# Nanobody variants against Drosophila Spaetzle

The target was protein spaetzle from Drosophila melanogaster.

Target sequence: VGGSDERFLCRSIRKLVYPKKGLRADDTWQLIVNNDEYKQAIQIEECEGADQPCDFAANFPQSYNPICKQHYTQQTLASIKSDGELDVVQNSFKIPSCCKCALKTGLEHHHHHH

Starting nanobody (numbered sequentially along the chain, as is the target): QVQLVESGGGLVQAGGSLRLSCAASGFTSNNRIVYWYRQAPGKEREWVAAIYVPVGEARYADSVKGRFTISRDNAKNTVYLQMNSLKPEDTAVYYCNVLKIRGPLKTDNYWGQGTQVTVSA

Predicted structure:
């Protein structure tokens, strides 16, 4: 069976993790409930070469500077609220979701004067 | 069936120390938060300290910070409250309260019978 003839310009690894702590959207760390009795599995996708040139970078116009960027998504997990007396809460955590080739350009900004 | 037994209370002079124990049975894992509360005669029950048992993360009420330490011994399924530099205002019945975590918003709450702590001037 023939495979796809598509190639992504950034290499990444998908893995299943059971984090014991995570970074919230406001960049604060919080403990995540993960132990033998209760597991919260998360599939993540991390760039192999974050902030490095994309594959085939030399084939882009020199002004484009194609760079692999790590992107994130939000995922709600049971966590331990640590301000005050401790409690179990649900919070949204910043999770590595994909790796994208981004062009850095000096291309047109909005022309409107404000 | 879950049972909680507090012990270690008693009479002590101001400045003294006591160690309370909360022994748990009938739990199959350490996935819980253990709280200590206290209630003096004629007063509302108040929170004293808490520990997230799997990790050992602890928190304290302002009135006891620096004097009380909560800890756990997972092999004995027991949580301790070390109370140092005791004051007459620490006199109360001390209760162990366990929040068992079964799922994202599924918890079970258990209370012990309490142990009396009396601090004389």
């Amino acid at each position: 069976v023939g495979g796809s003839d598509e190639r992504f310009l950034c290499r990444s690894i998908r893995k299943l993790v059971y984090p014991k702590k995570g970074l919230r959207a406001d960049d604060t760390w919080q403990l995540i409930v993960n132990n033998d009795e209760y597991k919260q599995a998360i599939q993540i996708e991390e760039c192999e070469g974050a902030d490095q040139p994309c594959d085939f970078a030399a084939n882009f116009p020199q002004s484009y500077n194609p760079i692999c960027k790590q992107h994130y998504t939000q995922q709600t997990l049971a966590s331990i609220k640590s301000d005050g007396e401790l409690d179990v809460v649900q919070n949204s955590f910043k999770i590595p979701s994909c790796c994208k080739c981004a062009l850095k350009t000096g291309l047109e900004h909005h022309h409107h004067h404000h | 069936q879950v049972q909680l037994v507090e012990s270690g209370g008693g009479l002590v002079q101001a400045g003294g120390s006591l160690r309370l124990s909360c022994a748990a049975s009938g739990f199959t894992s350490n996935n819980r938060i253990v709280y200590w509360y206290r209630q003096a005669p004629g007063k509302e029950r108040e929170w004293v300290a808490a520990i997230y048992v799997p990790v050992g993360e602890a928190r304290y009420a302002d009135s006891v910070k620096g004097r009380f330490t909560i800890s756990r011994d997972n092999a004995k399924n027991t949580v301790y409250l070390q109370m140092n530099s005791l004051k007459p205002e620490d006199t109360a019945v001390y209760y162990c309260n366990v929040l068992k975590i079964r799922g994202p918003l599924k918890t079970d709450n258990y209370w012990g019978q309490g142990t009396q702590v009396t601090v004389s001037a």

All structures and binding outcomes described here were computed, not measured.

## 1. I33V

For the CDR1 change I33V, the prediction was that binding deteriorated. In the starting design, which served as the template, I33 lay against target L86 and D87. Valine keeps the branched, hydrophobic character of isoleucine but is one carbon shorter, so it may have left this space underfilled. The variant could not be placed reliably on the target, leaving that explanation untested. The template was kept.

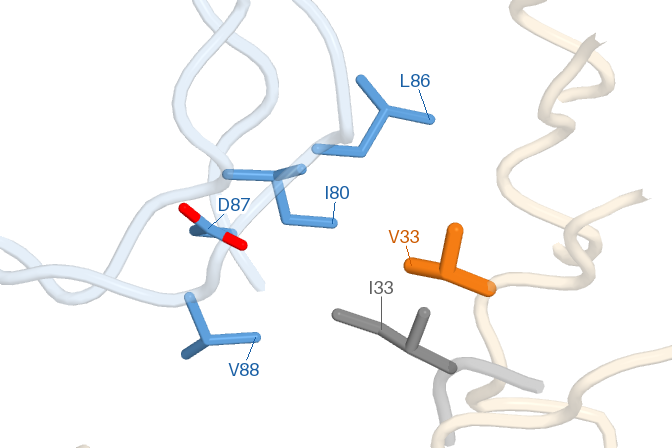
I33V beside target I80, L86, D87 and V88, with the old side chain in gray, the new one in orange and target residues in blue. Each close-up shows one of several predicted models, with close polar atoms joined by dashes; the text counts only contacts that most of the models share.

## 2. Y52M

In silico, the affinity of the Y52M variant declined relative to the template. Y52, in CDR2, had rested against I80 on a target strand. Methionine is also hydrophobic, but its flexible chain lacks the broad, rigid face of an aromatic ring, which may be what suited I80. No dependable binding arrangement emerged, and Y52 was retained.

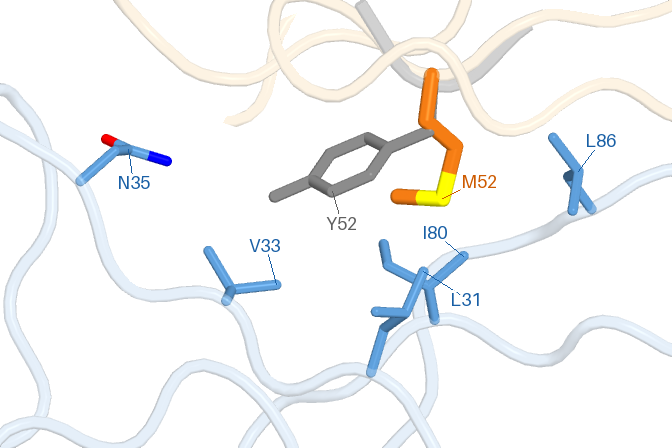
Y52M near target L31, V33, N35, I80 and L86, with the variant superimposed on the template's pose.

## 3. R59L

Variant R59L gave a predicted loss of affinity. In the template, R59 of CDR2 hydrogen-bonded to the backbone of target S82 and lay along S82, G84 and L86. Leucine has neither the reach of arginine nor a side-chain donor, so losing the hold on this target loop was a plausible cause. The variant's position on the target remained uncertain, and the change was dropped.

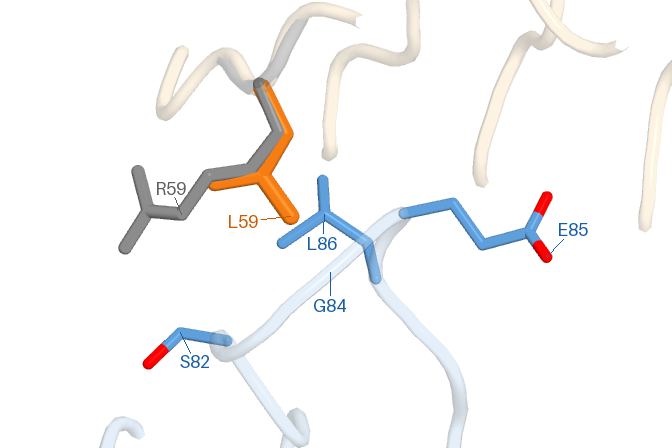
R59L near target S82, G84, E85 and L86, with the variant overlaid on the template's pose.

## 4. L105T

L105T was flagged as probably neutral for predicted affinity. L105, in CDR3, had leaned on target Q90, whereas the smaller, more polar threonine only grazed it. That this cost nothing apparent suggested that the leucine contact contributed little. The template stayed as it was.

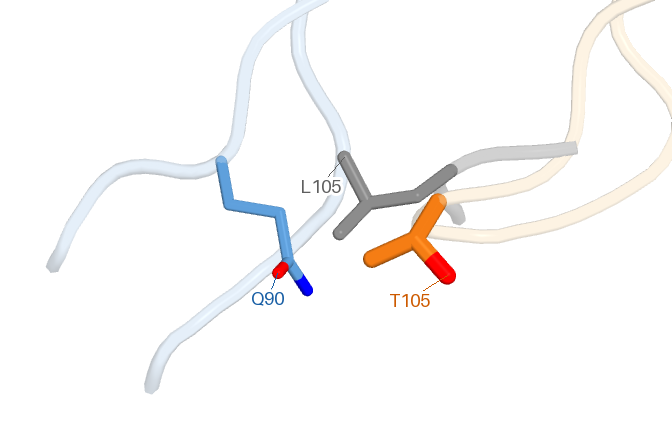
L105T next to target Q90.

## 5. Y35R

The Y35R variant was predicted to bind more tightly than the template. Y35, in CDR1, had hydrogen-bonded to the backbone of target L86. Arginine preserved that bond, added one to the backbone of target E85 and formed a salt bridge with target D87. Its positive charge and multiple donors appeared well matched to this acidic stretch, where both backbone carbonyls and a carboxylate were available.

Elsewhere, binder A50 came against target E85 and binder T107 against target V88, while binder R59 lost touch with target G84. Y35R was carried forward as the new template.

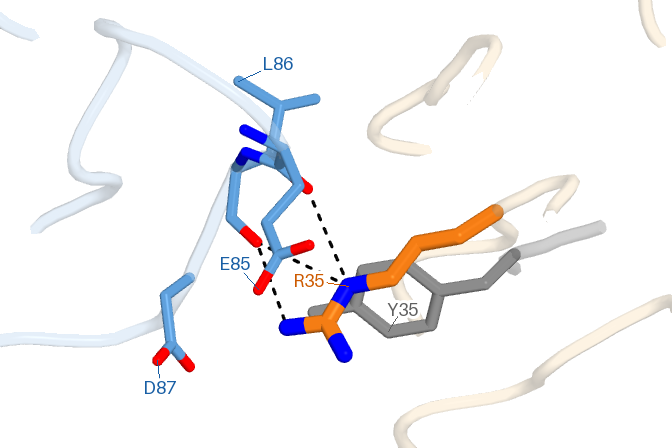
Y35R with target E85, L86 and D87.

## 6. L99H

For L99H, binding was expected to be on par with the template. L99, in CDR3, had only brushed target D87; histidine instead settled against target V88, and binder T28 gained a hydrogen bond to target E37. However, binder R35 lost its bond to the target L86 backbone, and binder I33 and T107 lost contact with target D87 and V88, respectively. The gains and losses may have cancelled, and the change was not adopted.

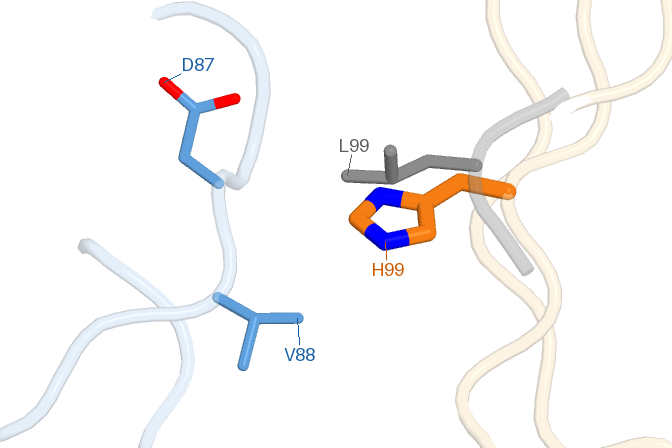
L99H beside target D87 and V88.

## 7. Y52K

With Y52K, predicted binding deteriorated sharply. The change replaced the ring that had covered target I80 with a flexible, positively charged chain. An amine is costly to bury against a hydrophobic residue, which could explain why lysine appeared so poorly tolerated, although there was no trustworthy model of the complex to confirm it. The template kept Y52.

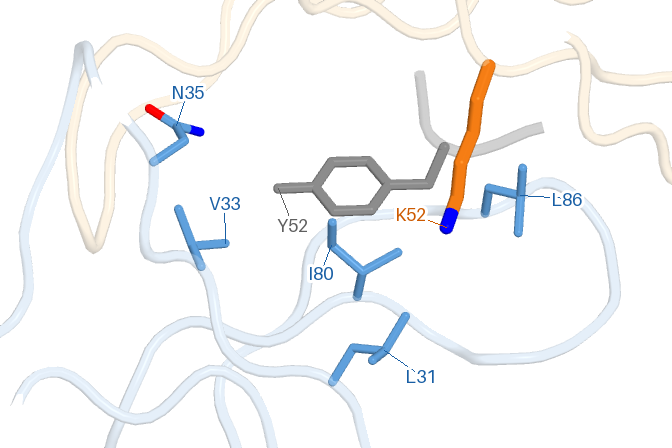
Y52K near target L31, V33, N35, I80 and L86.

## 8. L105E

The computed affinity of the L105E variant was level with that of the template. Glutamate made only glancing contact with target Q90, against which leucine had rested, and found no charged partner. As with threonine, a polar side chain was accommodated without evident benefit, consistent with a position at the rim of the interface. The template was unchanged.

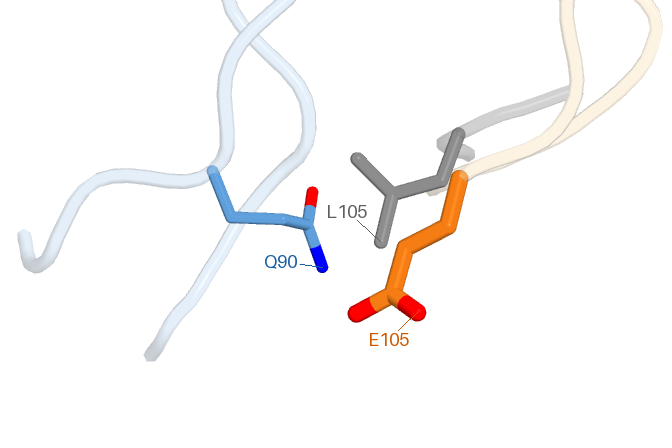
L105E next to target Q90.

## 9. P54D

Variant P54D produced a predicted gain in affinity. P54, in CDR2, had scarcely reached target N35. Aspartate made fuller contact with N35 and formed a salt bridge with target K20, while the neighboring binder residue V55 came to rest on target L31. The new charge pair was the most likely source of the gain, though removing proline may also have let the loop adjust. Y35R/P54D became the template.

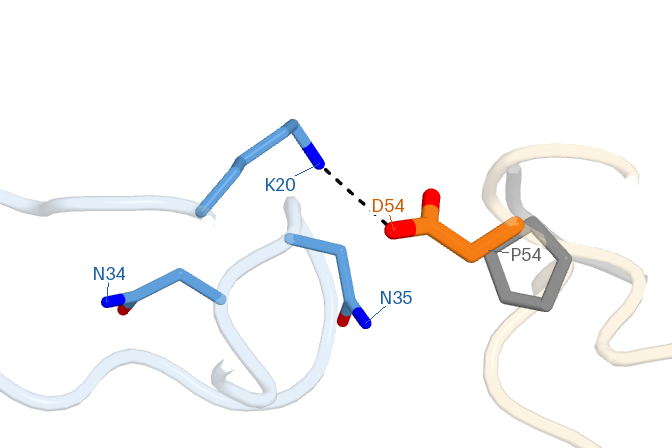
P54D with target K20, N34 and N35.

## 10. P104W

P104W registered as a likely neutral change for modelled affinity. In the template, P104 of CDR3 touched target Y38 and Q90. Tryptophan spread across target T76, L77, A78 and Q90, and its backbone hydrogen-bonded to target Y38. Binder I101 also reached target V33, and binder L105 reached target A78.

The broader footprint did not account for the flat outcome. One possibility was that giving up proline's rigidity offset the added burial. P104 was retained.

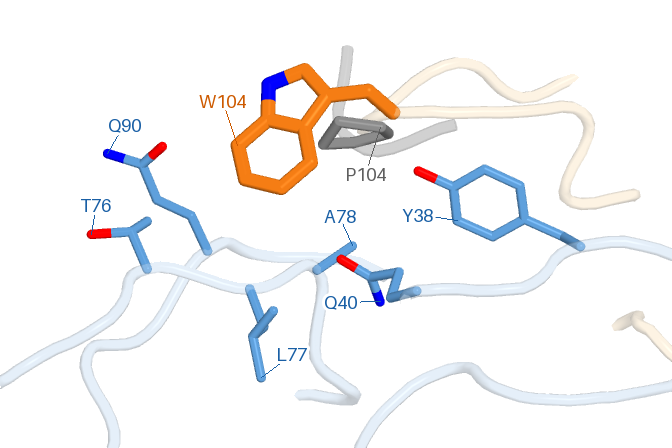
P104W among target Y38, Q40, T76, L77, A78 and Q90.

## 11. D54R

The D54R variant was predicted to bind far less tightly than the template. D54 had paired with target K20 and lain against target N35. Arginine removed the acidic partner and would have put a bulky positive group near the lysine. No credible pose was obtained, so repulsion remained an inference, but it fitted the series: at this position the predictions favored aspartate over neutral proline and strongly disfavored arginine. D54 stayed in the template.

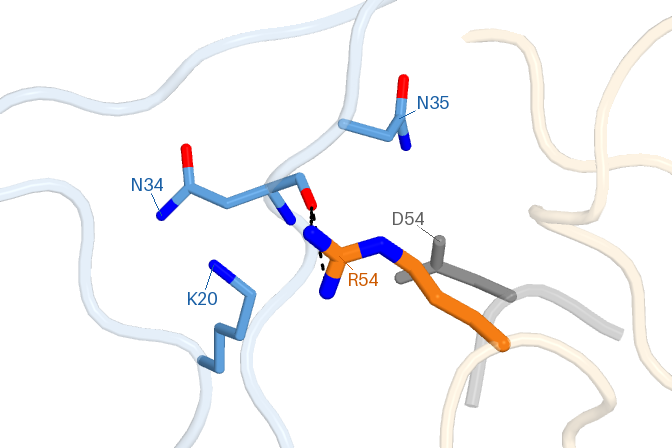
D54R near target K20, N34 and N35.

## 12. L105M

For L105M, the expectation was binding about as strong as the template's. L105 by then only skimmed target Q90, and methionine held no consistent contact with the target at all. A flexible hydrophobic chain thus seemed to offer no more here than the polar replacements had. The change was not kept.

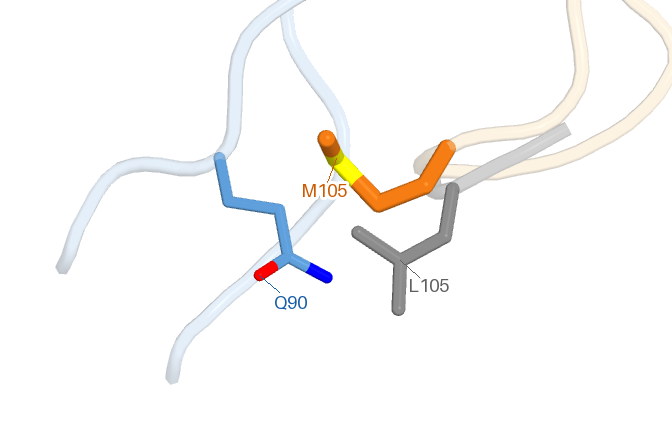
L105M near target Q90.

## 13. L105P

For L105P, the calculations indicated that binding improved. Proline sat against target Q90, which leucine had only just reached in this template, and binder N31 gained contact with target E37.

Because leucine, threonine, glutamate and methionine had been roughly interchangeable, the benefit probably came from proline's constraint on the backbone more than from side-chain polarity or bulk. Together with binder P104, it may have held CDR3 in a shape that suited the target. Y35R/P54D/L105P became the template.

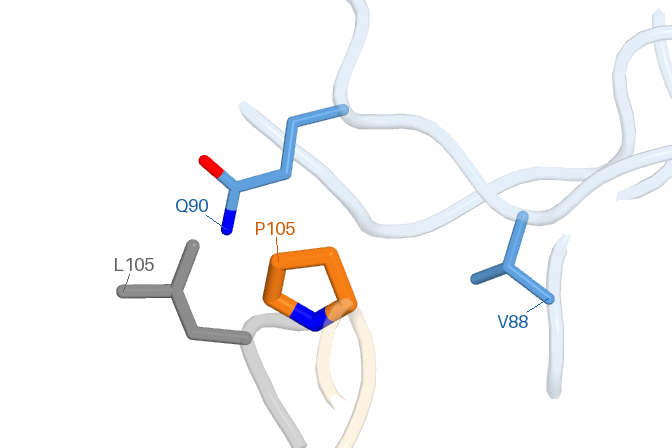
L105P beside target V88 and Q90.

## 14. I33F

In silico, the affinity of the I33F variant fell far below that of the template. Phenylalanine kept the contacts of I33 with target L86 and D87 and extended to target I80 and V88. Binder Y37 and L99 came against target E85 and D87, respectively, and binder R59 gained a hydrogen bond to the target K81 backbone.

At the same time, binder R35 lost both its salt bridge to target D87 and its bond to the target E85 backbone, and binder N31 parted from target E37. The larger ring appeared to have gained hydrophobic contact by disturbing more valuable polar interactions. I33 was retained.

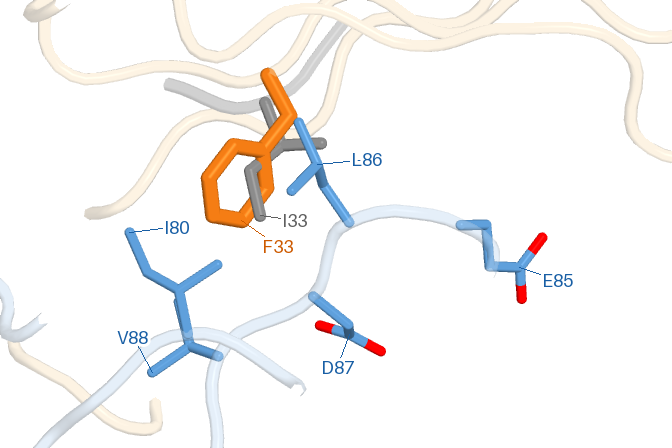
I33F among target I80, E85, L86, D87 and V88.

## 15. I33P

Variant I33P gave a large predicted loss of affinity. Where isoleucine had touched target L86 and D87, proline touched I80 and L86. Hydrogen bonds were lost from binder S29 to target E37, from binder R35 to the target L86 backbone, and from the binder N31 side chain to target N35. N31 bonded to that residue through its backbone instead, binder R32 formed a salt bridge with target E37, and binder Y37 came against target E85, evidently without compensating.

Proline may have distorted CDR1. Taken with valine and phenylalanine, it suggested that this site needed a close match to the size and shape of isoleucine. The template was kept.

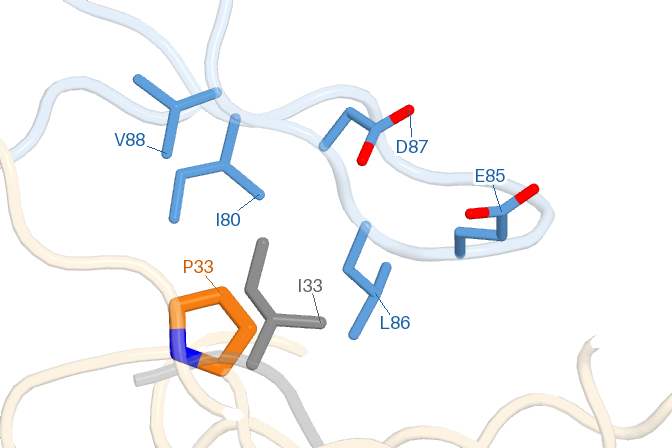
I33P among target I80, E85, L86, D87 and V88.

## 16. Y52R

Y52R was flagged for a predicted drop in affinity. Tyrosine had rested on target I80, whereas arginine made only marginal contact with target L31, I80 and L86. Binder N31 exchanged its hydrogen bond to target N35 for bonds to target D36 and E37, while no longer nestling against E37. Binder L99 reached target V88, and binder I33 lost contact with target D87.

Since uncharged methionine had also fared worse than tyrosine, charge alone could not explain the pattern; the loss common to all replacements was the aromatic ring. The change was not adopted.

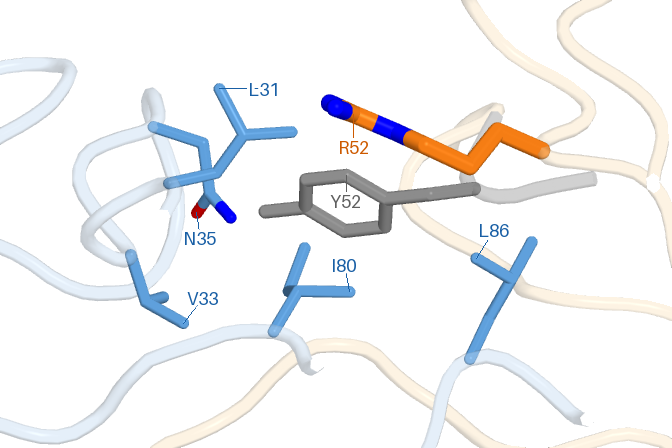
Y52R near target L31, V33, N35, I80 and L86.

## Final design and what the target favored

The best design overall was Y35R/P54D/L105P. It was predicted to bind far better than the starting nanobody, and its interface was modelled with moderate confidence.

Final sequence: QVQLVESGGGLVQAGGSLRLSCAASGFTSNNRIVRWYRQAPGKEREWVAAIYVDVGEARYADSVKGRFTISRDNAKNTVYLQMNSLKPEDTAVYYCNVLKIRGPPKTDNYWGQGTQVTVSA

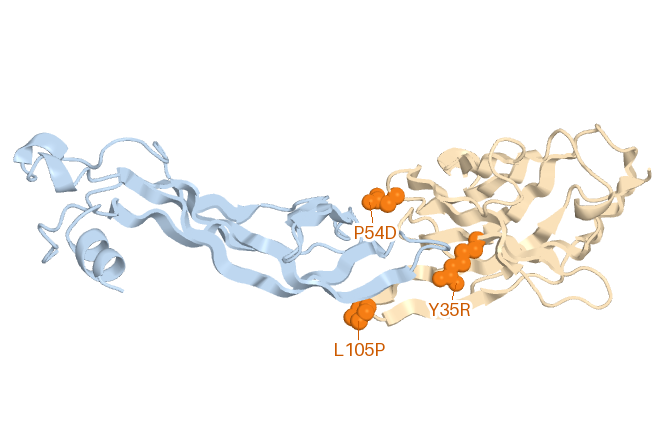
The final complex, with the target in pale blue, the binder in pale orange and the side chains that differed from the start as orange spheres.

The predictions favored charges matched to their local partners. Binder position 35 did better with arginine, which engaged target D87 and the backbone of E85 and L86, while position 54 did best with aspartate opposite target K20. Arginine was also preferred to leucine at binder position 59, where it reached the target S82 backbone. Hydrogen bonds from binder S29, N31 and Y37 to target E37, N35 and E85, respectively, supported the modelled interface, although these positions were not varied.

On the hydrophobic surface around target I80 and L86, the predictions favored a precise fit, with isoleucine at binder position 33 and the aromatic tyrosine at 52. In CDR3, proline was preferred at 105, beside target Q90, whereas extra contact from positions 99 and 104 brought no computed advantage.

The changes to avoid, on these predictions, were a smaller, bulkier or backbone-constraining residue at binder position 33, a flexible or basic chain at 52, a positive charge at 54 and loss of the long hydrogen-bond donor at 59.